# Side-chain swaps in a nanobody against UPF0178 protein MJA45_10760

The target is UPF0178 protein MJA45_10760 from Paenibacillaceae: MTNKVIVDADACPVKPEIVRTASAFGIEVWMVASFDHRLAPAEGVKVIQVDRSDQSVDLYIANRIGKGDILVTQDFGLATIGLAKQAVVLSNRGQVYTDRTINFLLENRHEQAKKRRGGKHTKGPRPFTDEDRQRFQQTLTKVLKVLQENLQV

The starting binder is a nanobody, numbered sequentially along its chain: QVQLVESGGGLVQAGGSLRLSCAASGRTSSIWFMGWFRQAPGKEREFVAAILVVDGSTYYADSVKGRFTISRDNAKNTVYLQMNSLKPEDTAVYYCAASNRVTVNPESPSSYDYWGQGTQVTVSS

Folding the sequences together gives this model.
Amino acid sequence: MTNKVIVDADACPVKPEIVRTASAFGIEVWMVASFDHRLAPAEGVKVIQVDRSDQSVDLYIANRIGKGDILVTQDFGLATIGLAKQAVVLSNRGQVYTDRTINFLLENRHEQAKKRRGGKHTKGPRPFTDEDRQRFQQTLTKVLKVLQENLQV
Amino acid sequence: QVQLVESGGGLVQAGGSLRLSCAASGRTSSIWFMGWFRQAPGKEREFVAAILVVDGSTYYADSVKGRFTISRDNAKNTVYLQMNSLKPEDTAVYYCAASNRVTVNPESPSSYDYWGQGTQVTVSS
């Protein structure tokens, strides 16, 4: 079984960190993006461009992600699918999704939608920082080390 | 291949504090979760707290939130459970647990591959 890092690439700010870290472990990167987000080819990077429909990127990834793969996404629906397929799922900020994390985030999204229907303003996500980049790279490195150790056992 | 050794249990009065330690040895480089479960007499083993080693995130049972803190020594493969404001219902054998495979549910005992021998915590009123 060939492990890979699959990236929901349309809004991913850590593409360089993913490529650099995965290269150090000899792991292929699949960058999946809509045609509106052109990506340059690179060694060790498979670029997959799909139709811009709301679900084309998610559908492509869902059909190809499996046990031992790493998924990088901010989409909670796709993250849930990745967890069900026994992949490691990371946010762009270096948080690993778990069942507890998904349940919390889904409840928070429900509460935010309820507030917006009631006319209340909610805050958007905080700005992406260099510390977020460093945390992501450190987390991805640790995840890849764990996956390599599991394959050796 | 992973051995877990708990320490720090004992007898304490209600309202007091204890700090449990769990040292992991063996093939520790692939540890995914480390956590604490407890079992009172006549009850099922229940989740207390866990830490996801790769990103440092922590998870707590509702019954211990705000009173217990899990932490990890980055260099020593040791986790700690700081237990404050202890109550008689916290009386149990506390077990350290570790997973060396990727799992997604920190609260399920089935997510953990290795278990310590347990350490007794007794909280008197």

All structures and binding effects described here are computed, not measured.

## Trial 1: Ile31 to Leu

The binder's Ile31, in CDR1, only grazes the target's Val146. Swapping it for Leu improves predicted binding, and the variant becomes the incumbent.

Leu31 makes equally light contact, but neighboring Ser30 gains packing against target Val146 and a hydrogen bond to Glu149. Binder Lys65 also loses its proximity to the like-charged target Arg100. The benefit may therefore come from a subtle reseating of the binder.

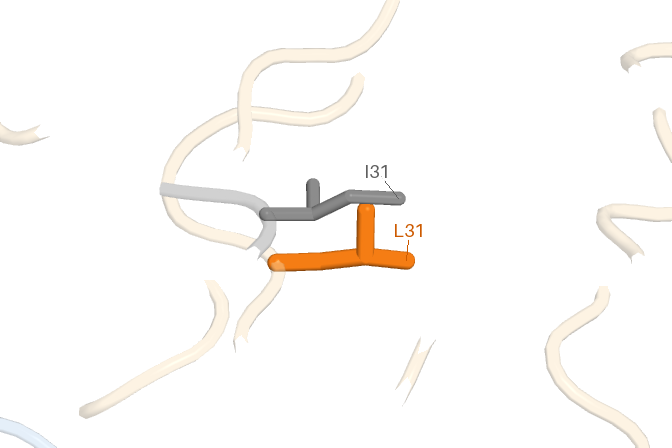
Ile31 to Leu, with no target residue near enough to draw; close-ups show old side chains in gray, new ones in orange and target residues in blue. Each close-up shows one of several predicted models, with close polar atoms joined by dashes; some don't hold up in repeat predictions, and the text doesn't count them.

## Trial 2: Val104 to Ile

In CDR3, Val104 forms a backbone-to-backbone hydrogen bond with target Asp99. With Ile here, predicted binding is essentially unchanged, and the incumbent stays.

Ile104 keeps the bond and packs against target Leu83 and Asp99. Extra bulk apparently adds little to a backbone-mediated contact.

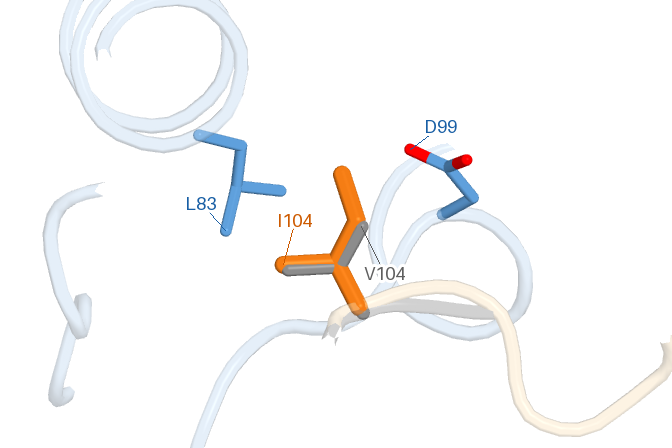
Val104 to Ile, beside target Leu83 and Asp99.

## Trial 3: Arg27 to Ser, Arg101 to Tyr

Arg27 in CDR1 forms a salt bridge with target Glu149 and hydrogen-bonds to its backbone, while Arg101 in CDR3 brushes target Asn150. The double swap is far inferior by the score and is dropped.

No reliable binding pose emerges. Serine lacks the reach and charge for the salt bridge, a plausible cause, although Tyr101 could also be responsible.

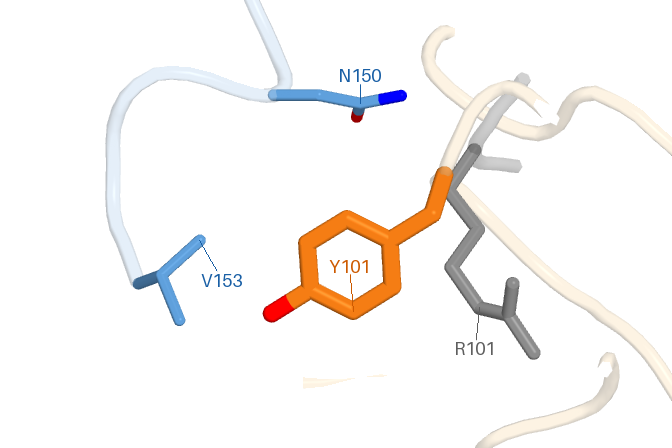
Arg101 to Tyr, beside target Asn150 and Val153.

## Trial 4: Val53 to Thr, Ser57 to Gly

Neither CDR2 residue touches the target consistently. The calculation favors the pair of swaps, and both enter the incumbent.

Thr53 lightly touches target Lys142, while Gly57 makes no steady contact. Elsewhere, binder Asp62 gains a salt bridge with target Arg100, and Ser30 loses its hydrogen bond to Glu149. A shift in CDR2 might explain the gain, but neither swap can be credited alone.

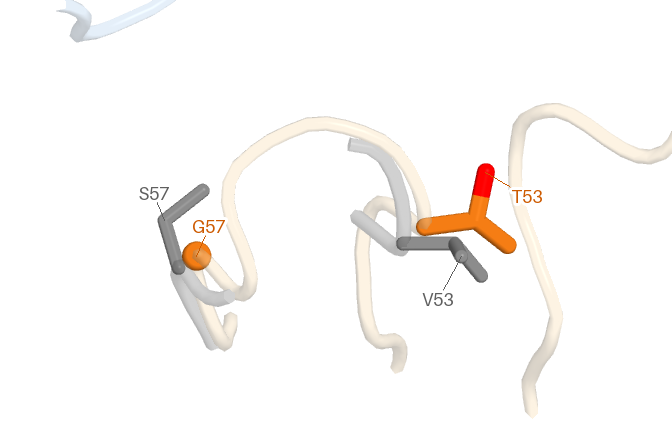
Val53 to Thr and Ser57 to Gly, with no target residue near enough to draw.

## Trial 5: Tyr59 to Gly

Tyr59 in CDR2 packs against target Arg100. The modelled interaction gets weaker with Gly, so Tyr stays.

Gly59 scarcely reaches that arginine. In CDR3, Val104 also loses its backbone bond to target Asp99, and Glu107 stops packing on Arg100. The aromatic ring probably offers the long arginine side chain a broad surface, steadying nearby contacts.

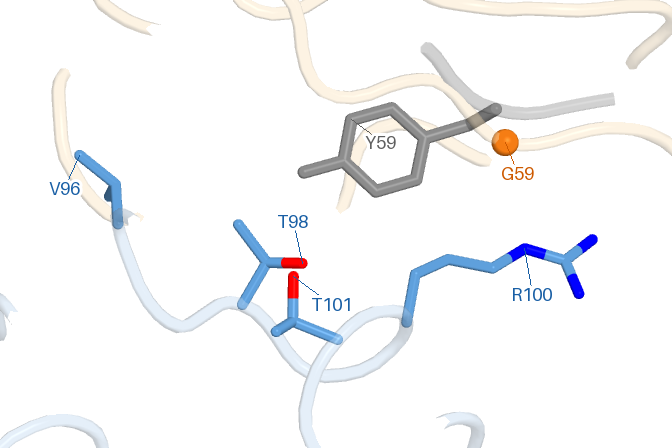
Tyr59 to Gly, beside target Val96, Thr98, Arg100 and Thr101.

## Trial 6: Ser110 to Glu

Ser110 in CDR3 has no lasting contact with the target. Glu leaves predicted binding about the same and is not adopted.

The new side chain finds no steady partner either, so its charge presumably faces solvent.

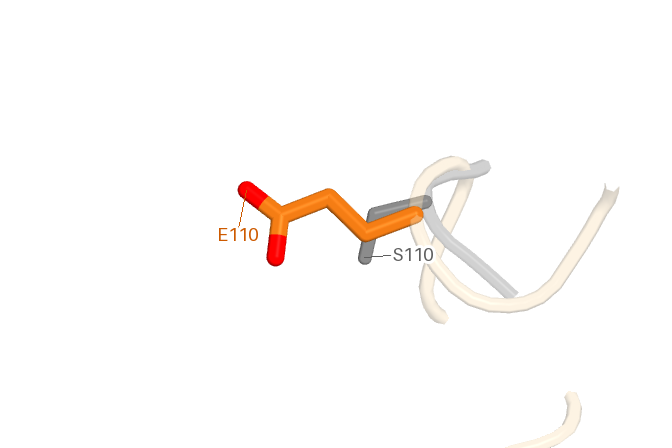
Ser110 to Glu, with no target residue near enough to draw.

## Trial 7: Leu52 to Asn, Thr103 to Asn

Leu52 in CDR2 rests against target Val96, whereas Thr103 in CDR3 makes no steady contact. Together the swaps sharply reduce predicted binding, and the incumbent stands.

Asn103 gains a hydrogen bond to the backbone of target Ala87, but Asn52 hardly touches Val96. Binder Val54 loses its packing on target Val143, and binder Tyr60 and Asp62 lose their polar links to Arg100. An amide is a poor partner for valine, which makes Asn52 the likelier cause, though it is not tested alone.

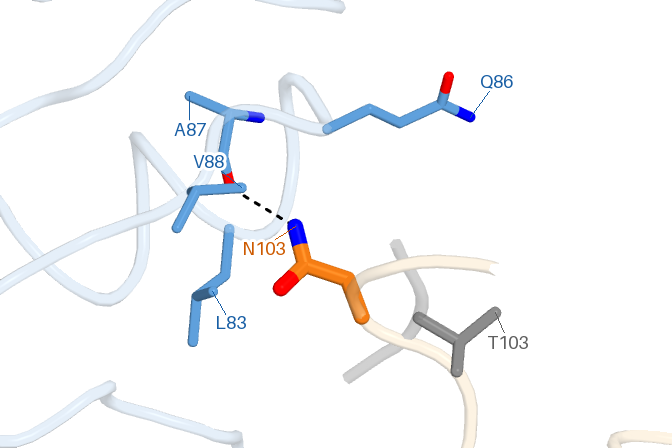
Thr103 to Asn, beside target Leu83, Gln86, Ala87 and Val88.

## Trial 8: Pro106 to Lys

Pro106 in CDR3 lightly touches target Thr98 and Arg100. Lys is strongly disfavored by the calculation, and Pro is retained.

The variant has no dependable pose. Proline may hold the loop in shape, and lysine would also bring positive charge near Arg100.

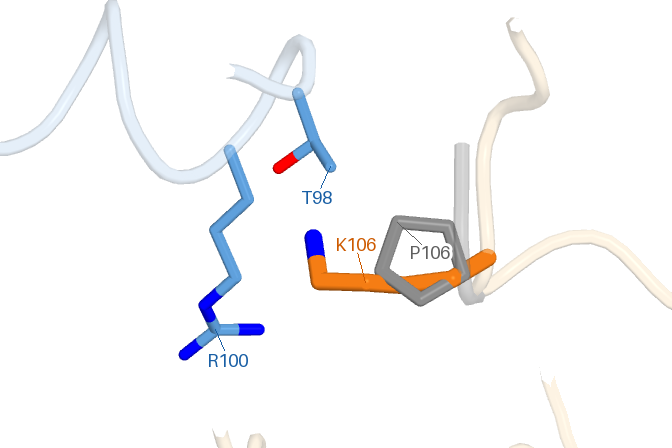
Pro106 to Lys, beside target Thr98 and Arg100.

## Trial 9: Arg101 to Leu, Ser111 to Gly

In CDR3, Arg101 skims target Asn150, and Ser111 has no steady partner. The variant is level with the incumbent by the score and is set aside.

Neither new residue makes lasting contact, and binder Glu107 loses its packing on target Arg100. Arg101 thus seems dispensable, which points toward losing Arg27 or accommodating Tyr101 as the problem in trial 3.

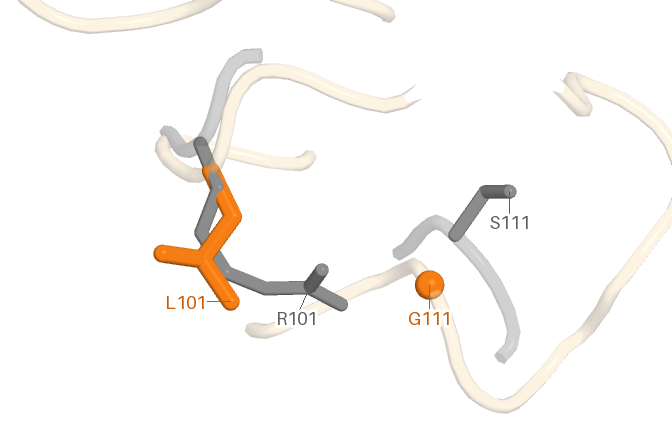
Arg101 to Leu and Ser111 to Gly, with no target residue near enough to draw.

## Trial 10: Ser29 to Lys, Val102 to Phe

Ser29 in CDR1 just touches target Glu149, and Val102 in CDR3 packs on Val88, in a target strand. The modelled interaction gets stronger, and both swaps are carried forward.

Lys29 packs against Glu149, while Phe102 spans target Leu83, Val88 and Val96. Binder Trp32 trades contact with Val96 for Leu147. Binder Asn100 loses a backbone hydrogen bond to target Asn150, and Glu107 loses packing on Arg100. Fuller coverage of the hydrophobic patch and a positive charge near glutamate could both help, but their effects are not separated.

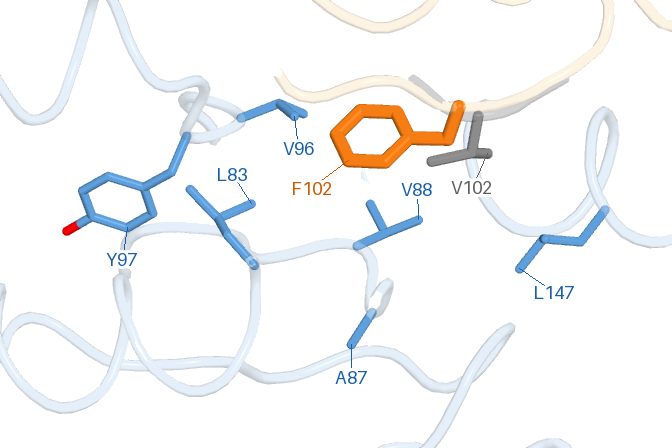
Val102 to Phe, beside target Leu83, Ala87, Val88, Val96, Tyr97 and Leu147.

## Trial 11: Asp55 to Leu

Asp55 in CDR2 packs on target Val96 and hydrogen-bonds to its backbone. Predicted binding is greatly reduced with Leu, which is discarded.

No trustworthy pose remains. Leucine might seem suited to a valine neighbor, but its side chain cannot hydrogen-bond, and that polar anchor probably matters more here.

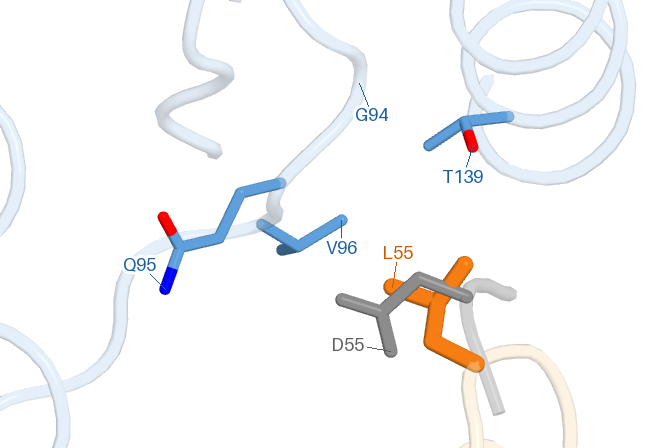
Asp55 to Leu, beside target Gly94, Gln95, Val96 and Thr139.

## Trial 12: Phe33 to Asn

Phe33 in CDR1 makes only glancing contact with target Thr98. The Asn variant is inferior by the score, so Phe remains.

Asn33 has no steady target contact, while binder Asn100 regains its backbone bond to target Asn150. These changes hardly explain the decline; the ring may support the binder's own loops.

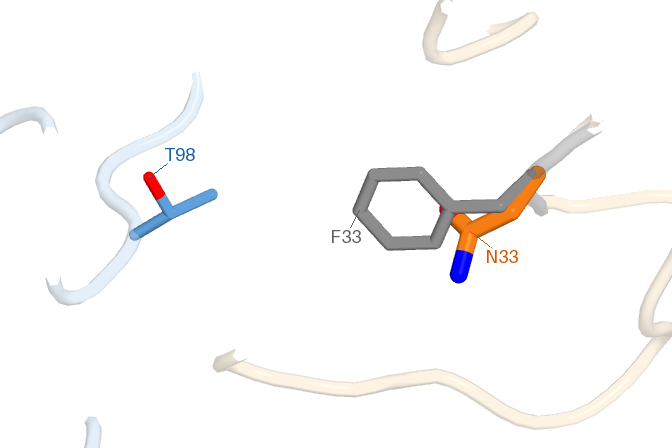
Phe33 to Asn, beside target Thr98.

## Trial 13: Lys29 to Leu, Val54 to Asp

Lys29 in CDR1 lies against target Glu149, and Val54 in CDR2 packs on Lys142, Val143 and Val146 of a target helix. The modelled interaction gets much weaker, and neither swap is kept.

The prediction yields no convincing pose. Pressing a carboxylate against valines is likely costly, even with Lys142 nearby, but removing the lysine beside Glu149 may contribute.

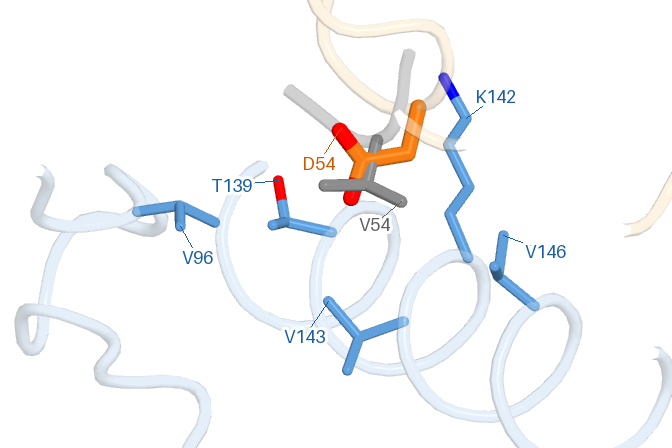
Val54 to Asp, laid onto the earlier design's pose, beside target Val96, Thr139, Lys142, Val143 and Val146.

## Trial 14: Asn100 to Ile

The binder's Asn100, in CDR3, grazes target Asn150. The calculation has no clear preference between Asn and Ile, so the incumbent holds.

Ile100 touches Asn150 just as lightly. Binder Tyr59 gains packing on target Thr98, while Ser30 loses it on Glu149. This side chain appears peripheral.

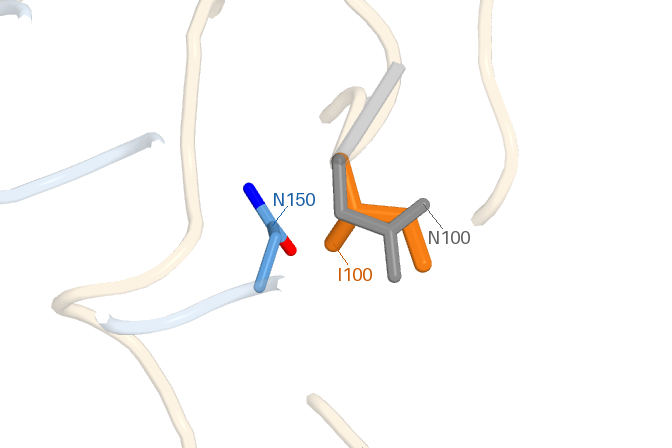
Asn100 to Ile, beside target Asn150.

## Trial 15: Val104 to Ala

Val104 in CDR3 now packs on target Leu83 and Asp99, alongside its backbone bond to Asp99. Ala is superior by the score and joins the incumbent.

Ala104 keeps the bond and the Leu83 contact but no longer packs on Asp99. Binder Tyr59 gains packing on target Thr98, and Lys65 is no longer close to Arg100. Since Ile brought no benefit earlier, the backbone seems to do the main work, and a small side chain may let it settle more comfortably.

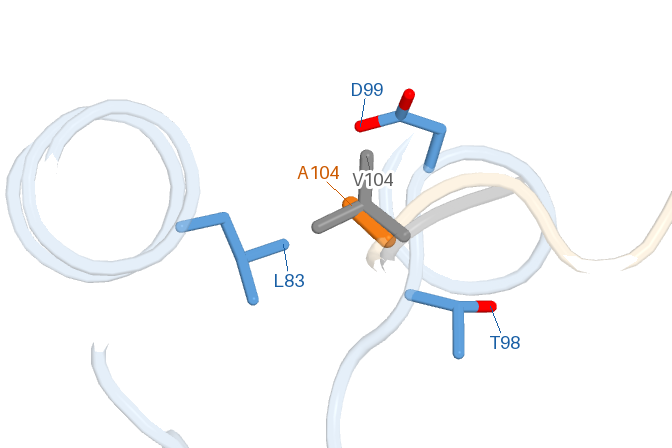
Val104 to Ala, beside target Leu83, Thr98 and Asp99.

## What the predictions favor

The best design carries Lys29, Leu31, Thr53, Gly57, Phe102 and Ala104. It is far superior to the start by the score, and its interface is predicted with confidence.

Its sequence is: QVQLVESGGGLVQAGGSLRLSCAASGRTKSLWFMGWFRQAPGKEREFVAAILTVDGGTYYADSVKGRFTISRDNAKNTVYLQMNSLKPEDTAVYYCAASNRFTANPESPSSYDYWGQGTQVTVSS

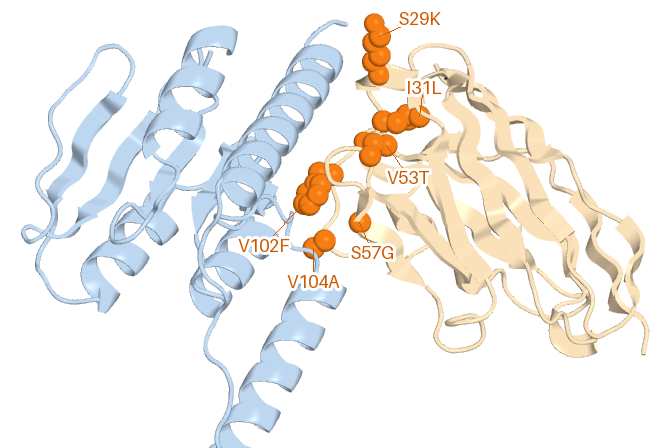
The final complex, with the target in pale blue, the binder in pale orange and side chains that differ from the start as orange spheres.

The predictions favor hydrophobic cover for target Leu83, Val88, Val96, Val143, Val146 and Leu147, supplied by the binder's aromatic Trp32 and Phe102 and aliphatic Leu52 and Val54. Polar anchors surround this patch. Binder Asp55 bonds to the backbone of target Val96, and a small residue at binder position 104 pairs its backbone with Asp99. Target Glu149 suits the positive Arg27 and Lys29, while target Arg100 suits the ring of Tyr59, the backbone of Tyr60 and the acidic Glu107.

The calculations argue against giving up the binder's Asp55, Tyr59, Pro106 or Phe33, even though the last two hardly touch the target. With less certainty, because these swaps came in pairs, they also discourage removing Arg27 or placing polar side chains at binder positions 52 and 54.